Scientist: How does an antibody grip a surface crowded with carboxylates, which are costly to pull out of water? The target is a blue (type 1) copper domain-containing protein from Actinomycetota, and the binder is an antibody Fv, numbered sequentially along each chain.

Target: MGSMKGDVMGKLASEADADRTIKVVMLDELAFDPAELEVAEGDVVIFEVVNEGKARHEFILGDENYQDMHEGDMADGGHGAEMDNGLSLGPGESGSLSWGFDEAGEVLYECHEPGHYEGGMVGAIDVG

Starting design: VH: EVQLVESGGGLVQPGGSLRLSCAASGFRFSLYNMSWVRQAPGKGLEWVSLILTRGKTYYADSVKGRFIISRDNSKNTLYLQMNSLRAEDTAVYYCARAKYLYLMEVWGQGTTVTVSS VL: DIQLTQSPSFLSASVGDRVTITCRASQGISSDLAWYQQKPGKAPKLLIYGASSLKSGVPSRFSGSGSGTEFKLTISSLQPEDFATYYCQQILVGYPPTFGQGTRLEIK

A model of the two together, with the target as the first chain:
Amino acid sequence: MGSMKGDVMGKLASEADADRTIKVVMLDELAFDPAELEVAEGDVVIFEVVNEGKARHEFILGDENYQDMHEGDMADGGHGAEMDNGLSLGPGESGSLSWGFDEAGEVLYECHEPGHYEGGMVGAIDVG
Amino acid sequence: EVQLVESGGGLVQPGGSLRLSCAASGFRFSLYNMSWVRQAPGKGLEWVSLILTRGKTYYADSVKGRFIISRDNSKNTLYLQMNSLRAEDTAVYYCARAKYLYLMEVWGQGTTVTVSS
Amino acid sequence: DIQLTQSPSFLSASVGDRVTITCRASQGISSDLAWYQQKPGKAPKLLIYGASSLKSGVPSRFSGSGSGTEFKLTISSLQPEDFATYYCQQILVGYPPTFGQGTRLEIK
């Protein structure tokens, strides 16, 4: 049984160190496009995230426990805008996040706007 | 292509138990909420249960305490354990992929459960 | 629970006709309503979500409208494959989802 404490499964990285750039689109269908990604352990990835919807959406990186803890924090007043491991974007907005994947495993990306996780707004990164 | 294939239906006596399975293919099962919806003969649709990607469950009042929804993401399979079955549980049971909590985007073809003496 | 009542329960129409089916909710549900089509011996199929958003692959002759307590499904020119039973469903967060009783659409 692993720890109940959440893990963001990586760290902020410099764009200068990036191995890849990946575009992710956030949609009002409560979906990420793509919803599934593969990266290598040790990769630095620039995520270029675009909100093509009419609602605010989030792109928050972390394992299941982290995502569950963050969902709880959002219900208690919201702390997401200050996080190093994610973006919160209004309609039509774009942002970027440079992330270093230093452990193999599954990393999720989720939206925690009220009701969006429960509605199915989840994606996964396999770090191999 | 996305497919959901239910199995495990059959004839069972009142008070009995039955376990339904739904094999999913054509999508990454672990990223989707899943649901059961049933339809009694000649009747409309009735939502039964929902399970989220990480295992949180919801039940209709009519089945709460008797039915247990579960999923095995490693086998791409959704389950419904039905206990203490009653005549009114007789229905075709559909597996569905859900969005917006309860929107049934994709449906299987159903499996028939008949509860009769 | 939120009750949905469809009208009419039964409708006979000809190919080419324009048909409107109404779904009325016992309380406000914003735009959290879906429409499904079910042909005999088959599973339901999602047509419309969010009251008016057409699911990908559904013919444009289907449309949905309404908000609050009254919603409509319209088929602008019936085709032979449209003869089926139609169900509305509310999906308001915080309530168990419920379906209307269905509207059976048959060939005149």

Colleague: The site mixes acidic side chains with nonpolar ones and accessible backbone, across helices, strands and loops. All structures and binding outcomes here are predictions, untested by experiment.

Scientist: The starting design is our reference. What do heavy-chain Y32N and T53N do?

Colleague: Y32 has no steady target contact, and T53 grazes target Y117. The variant is expected to be a much weaker binder. No reliable pose emerges, and such sparse contacts don't explain the loss.

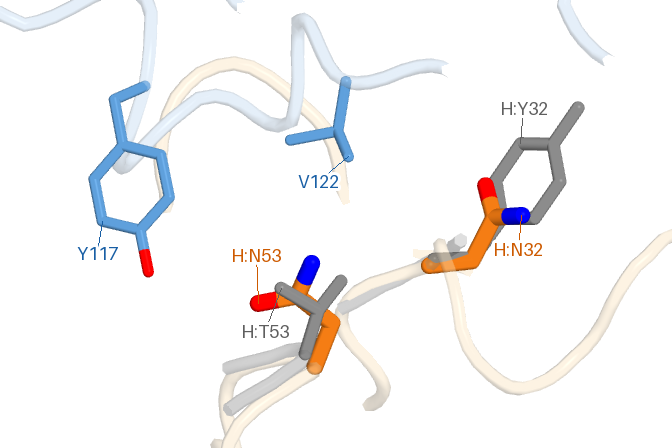
Heavy-chain T53N and Y32N near target Y117 and V122, with old side chains gray, new ones orange and target residues blue. The close-ups each come from a single predicted structure, whose polar contacts are dashed; the discussion ignores those that don't recur across predictions.

Scientist: What about heavy-chain R28H with L52I?

Colleague: R28, in CDR-H1, lies against target E36 and forms salt bridges with E106 and D126. L52, in CDR-H2, rests on target E118. A far weaker binder is expected, with no trustworthy placement. Histidine is shorter than arginine and mostly neutral, so it probably cannot keep those bridges, though isoleucine's branching could also matter.

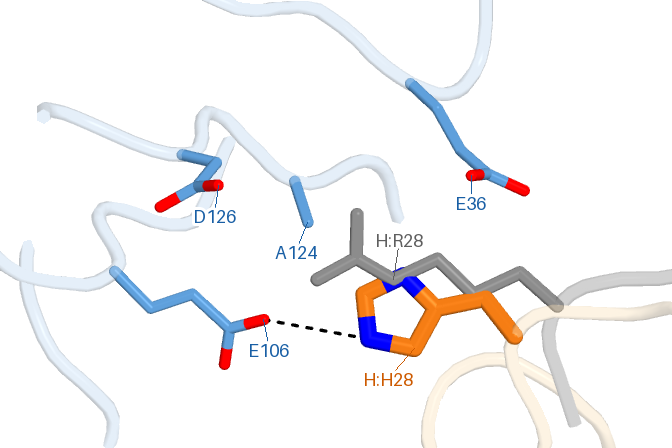
Heavy-chain R28H beside target E36, E106 and D126.

Scientist: And heavy-chain R28Q with L31H?

Colleague: Alongside R28's acidic partners, this involves target E36, G123 and A124, which L31 covers. This design is also expected to bind much more weakly, and its pose is uncertain. Glutamine has no charge to offer the carboxylates, and histidine is more polar than leucine; either could be responsible.

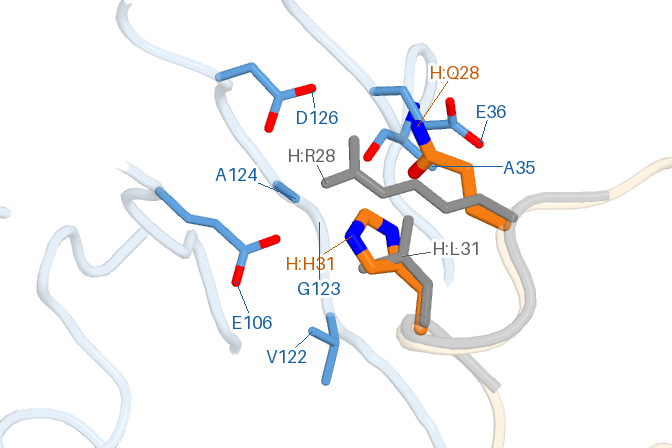
Heavy-chain L31H and R28Q overlaid on the reference pose, near target E36, E106, A124 and D126.

Scientist: How does heavy-chain L31N fare with Y100H?

Colleague: L31 sits on those target strands. Y100, in CDR-H3, lies against target E29 and L30, hydrogen-bonds to the backbone of D28, and pairs its own backbone with that of target G119. The expectation is a much weaker binder. With no dependable pose, I can only infer that these polar replacements give up useful nonpolar packing.

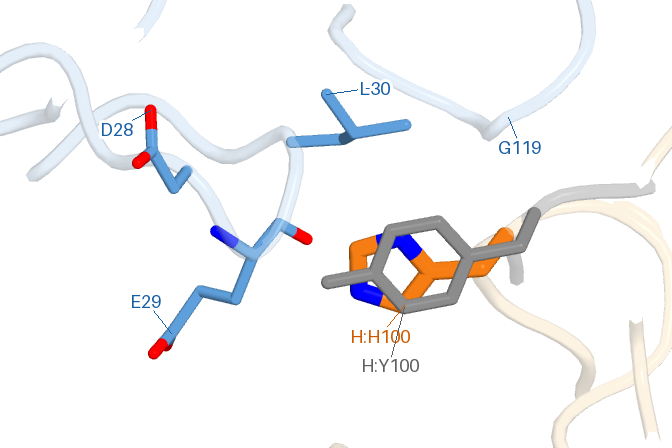
Heavy-chain Y100H beside target D28, E29, L30 and G119.

Scientist: The next round combines heavy-chain R28N and K99I with light-chain Y49R.

Colleague: R28 bridges to target E106 and D126, K99 hydrogen-bonds to the backbone of target L30 and G120, and framework Y49 brushes target E29. Together the replacements are expected to make a far weaker binder, and no convincing complex appears. Isoleucine's side chain cannot donate hydrogen bonds and asparagine cannot form salt bridges, but the effects can't be separated.

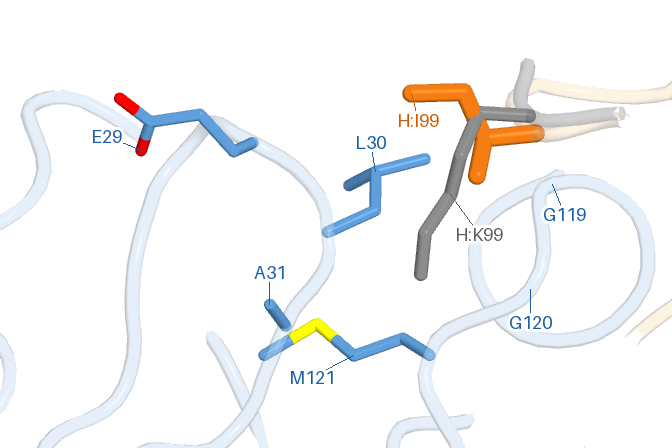
Heavy-chain K99I overlaid on the reference pose, near target L30 and G120.

Scientist: What happens with heavy-chain R28Y and L31R?

Colleague: This removes the arginine facing target E106 and D126 and puts one where leucine meets target E36, G123 and A124. Expected binding is much weaker, and the placement is unresolved. A nearby positive charge apparently doesn't substitute in this pair, perhaps because arginine fits poorly against glycine and alanine.

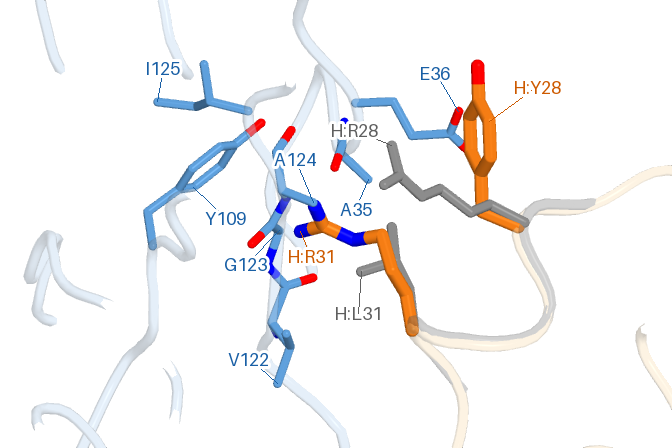
Heavy-chain L31R and R28Y overlaid on the reference pose, near target E36, G123 and A124.

Scientist: And heavy-chain R28S with L52G?

Colleague: R28 reaches the target's acidic strands, while L52 leans on target E118. We should expect a much weaker binder, again without a reliable pose. Serine probably falls short of the carboxylates, and glycine leaves no side chain for packing.

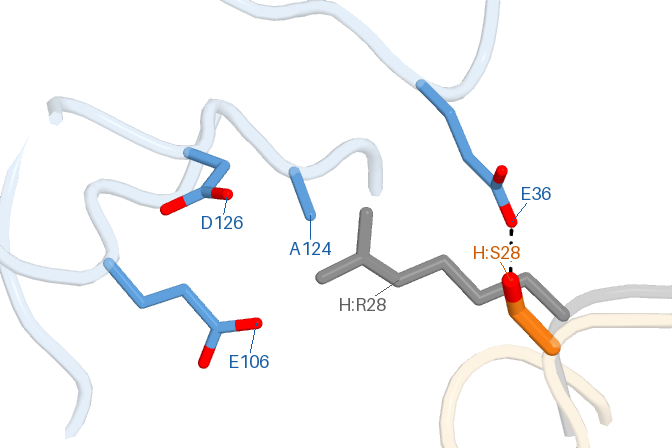
Heavy-chain R28S beside target E36, E106 and D126.

Scientist: What follows from heavy-chain N33L and Y100T?

Colleague: N33, in CDR-H1, hydrogen-bonds to the backbone of target E118, and Y100 covers target E29 and L30. This pair is expected to be a far weaker binder. Its contacts are uncertain, but leucine lacks asparagine's amide and threonine offers less surface than a ring, so both sites may suffer.

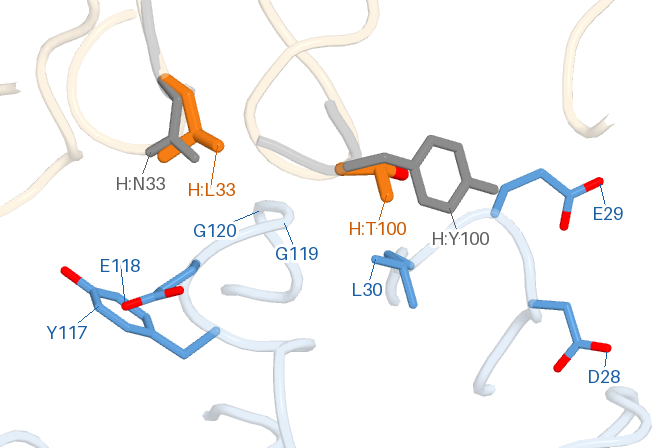
Heavy-chain Y100T and N33L overlaid on the reference pose, near target E29, L30 and E118.

Scientist: How about heavy-chain R54K with Y100F?

Colleague: R54, in CDR-H2, lies along target E64, D68 and Y117 and forms salt bridges with D68 and E110. Y100 has its hydrogen bond to target D28. The result is expected to be a much weaker binder, with no settled pose. Lysine keeps the charge but lacks arginine's broad guanidinium group, and phenylalanine lacks the hydroxyl. From this round alone, either might matter.

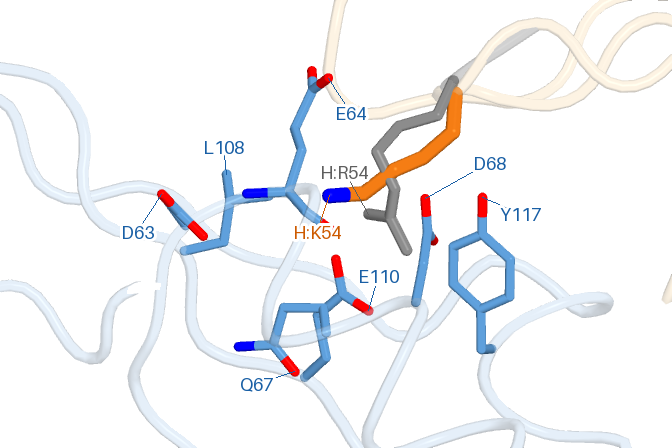
Heavy-chain R54K overlaid on the reference pose, near target E64, D68, E110 and Y117.

Scientist: And heavy-chain Y100F with light-chain D32N?

Colleague: Y100 meets target D28, E29, L30 and G119, while D32, in CDR-L1, has no steady partner. This one is expected to be a much stronger binder, and it becomes the reference.

F100 loses the bond to target D28 but keeps the packing and the backbone bond to G119. N32 still makes no lasting contact, and heavy-chain R54 gains a backbone hydrogen bond to target Y117. Removing a negative charge may ease repulsion from this acidic target, though neither replacement is tested alone. Since both rounds contain Y100F, R54K now looks the likelier cause of the previous loss.

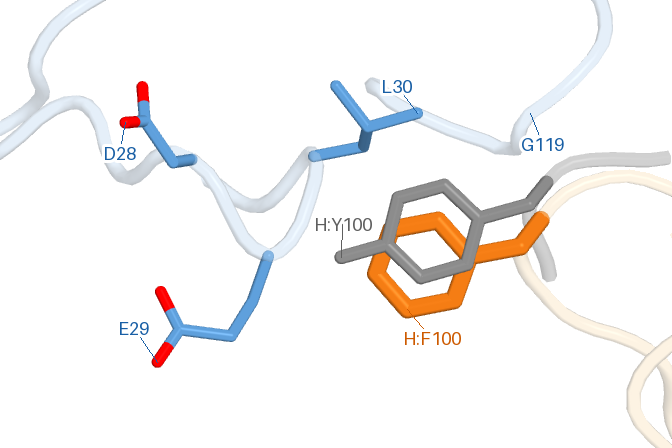
Heavy-chain Y100F beside target D28, E29, L30 and G119.

Scientist: From that reference, what do heavy-chain F100L and light-chain Y49F do?

Colleague: F100 rests on target E29 and L30, and Y49 only skims E29. A stronger binder is expected, so both replacements carry into the new reference. L100 keeps the packing and the backbone bond to target G119, while F49 now sits against target E29. Heavy-chain K99 loses its packing against target L30. Position 100 evidently needn't be aromatic, and the closer light-chain contact may contribute to the gain.

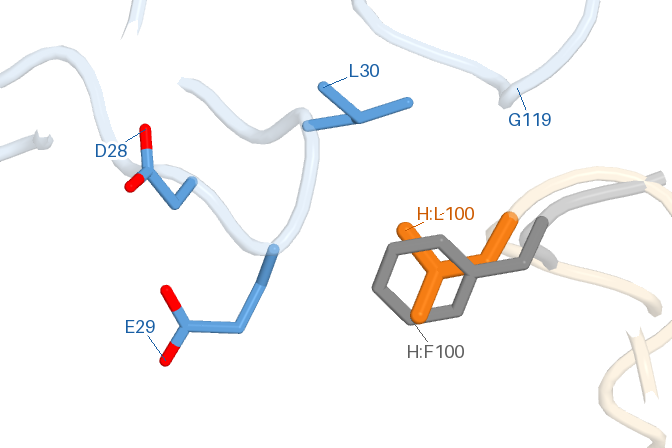
Heavy-chain F100L beside target E29, L30 and G119.

Scientist: What about heavy-chain L31G with R54I?

Colleague: L31 touches target E36 and A124. R54 bridges to target D68 and E110 and also contacts E64 and Y117. Against the reference, this is expected to be a far weaker binder, and it cannot be placed with confidence. Glycine removes a packing surface and isoleucine removes a charge among carboxylates, both plausible costs.

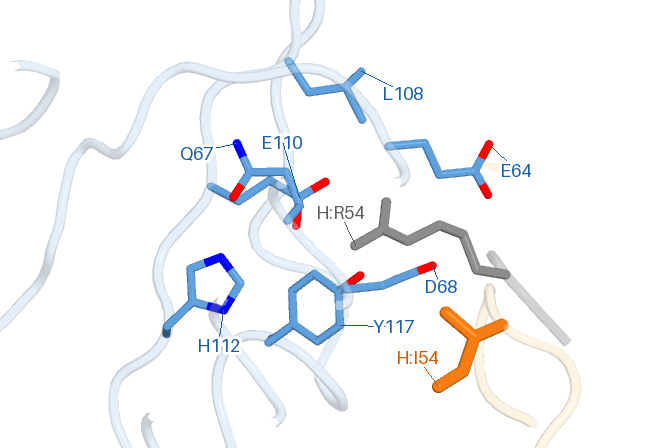
Heavy-chain R54I beside target E64, D68, E110 and Y117.

Scientist: And heavy-chain L31Y with L100D?

Colleague: L31 lies on target E36 and A124, and L100 on target E29 and L30. Binding is expected to be much weaker, with no credible pose. Aspartate would bring a negative charge near target D28 and E29, probably causing repulsion, and tyrosine may be too bulky at heavy-chain position 31.

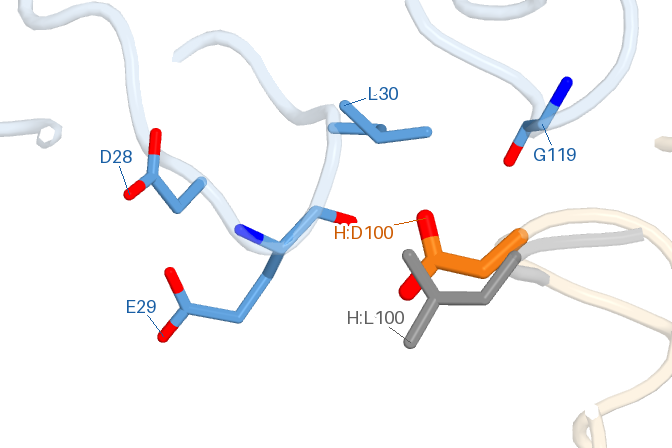
Heavy-chain L100D overlaid on the reference pose, near target D28, E29 and L30.

Scientist: How do heavy-chain Y58E, L100F and L101P fare together?

Colleague: Y58, in CDR-H2, hydrogen-bonds to target E118, L101 in CDR-H3 presses against that same glutamate, and L100 covers target E29 and L30. The combination is expected to be a stronger binder and becomes the reference.

E58 has no steady contact, and P101 only grazes target E118 and G119. F100 keeps the leucine's contacts, and heavy-chain K99 regains its packing against target L30. The contacts don't fully explain the gain; proline might stiffen the loop in a suitable shape, but no replacement can take sole credit.

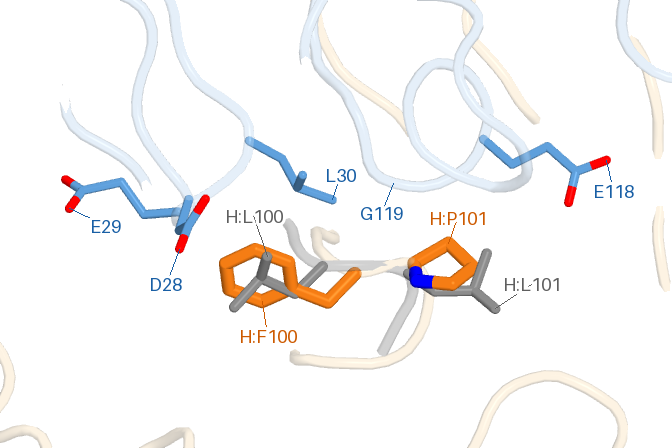
Heavy-chain L100F and L101P near target E29, L30, E118 and G119.

Scientist: Which design comes out best overall?

Colleague: That one, which is expected to be a much stronger binder than the start and has a confidently predicted interface. It carries heavy-chain Y58E, Y100F and L101P, with light-chain D32N and Y49F.

Final design: VH: EVQLVESGGGLVQPGGSLRLSCAASGFRFSLYNMSWVRQAPGKGLEWVSLILTRGKTEYADSVKGRFIISRDNSKNTLYLQMNSLRAEDTAVYYCARAKFPYLMEVWGQGTTVTVSS VL: DIQLTQSPSFLSASVGDRVTITCRASQGISSNLAWYQQKPGKAPKLLIFGASSLKSGVPSRFSGSGSGTEFKLTISSLQPEDFATYYCQQILVGYPPTFGQGTRLEIK

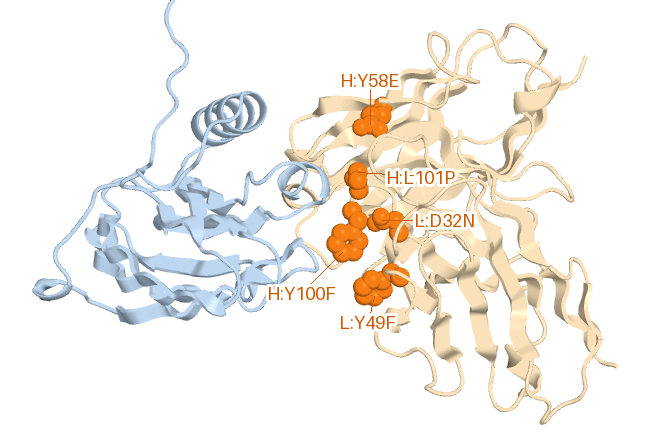
The final complex, with the target pale blue, the binder pale orange and side chains that differ from the start as orange spheres.

Scientist: So what does this target want from a binder?

Colleague: The predictions favor arginine at heavy-chain 28, facing target E36, E106 and D126, and at heavy-chain 54, facing target D68 and E110. They favor leucine at heavy-chain 31, against target E36 and A124. Heavy-chain 100 suits phenylalanine or leucine, lying on target E29 and L30 with its backbone bonded to G119.

In support, heavy-chain N33, L52 and K56 hold target E118, heavy-chain T53 hydrogen-bonds to target Y117, and heavy-chain K99 bonds to the backbone of target L30. The original contacts at heavy-chain 58 and 101 appear dispensable.

Designs are predicted to fare poorly when they replace either arginine, even with lysine at 54, replace heavy-chain L31, or put histidine, threonine or aspartate at heavy-chain 100. Those replacements all come in combinations, so each warning is an inference.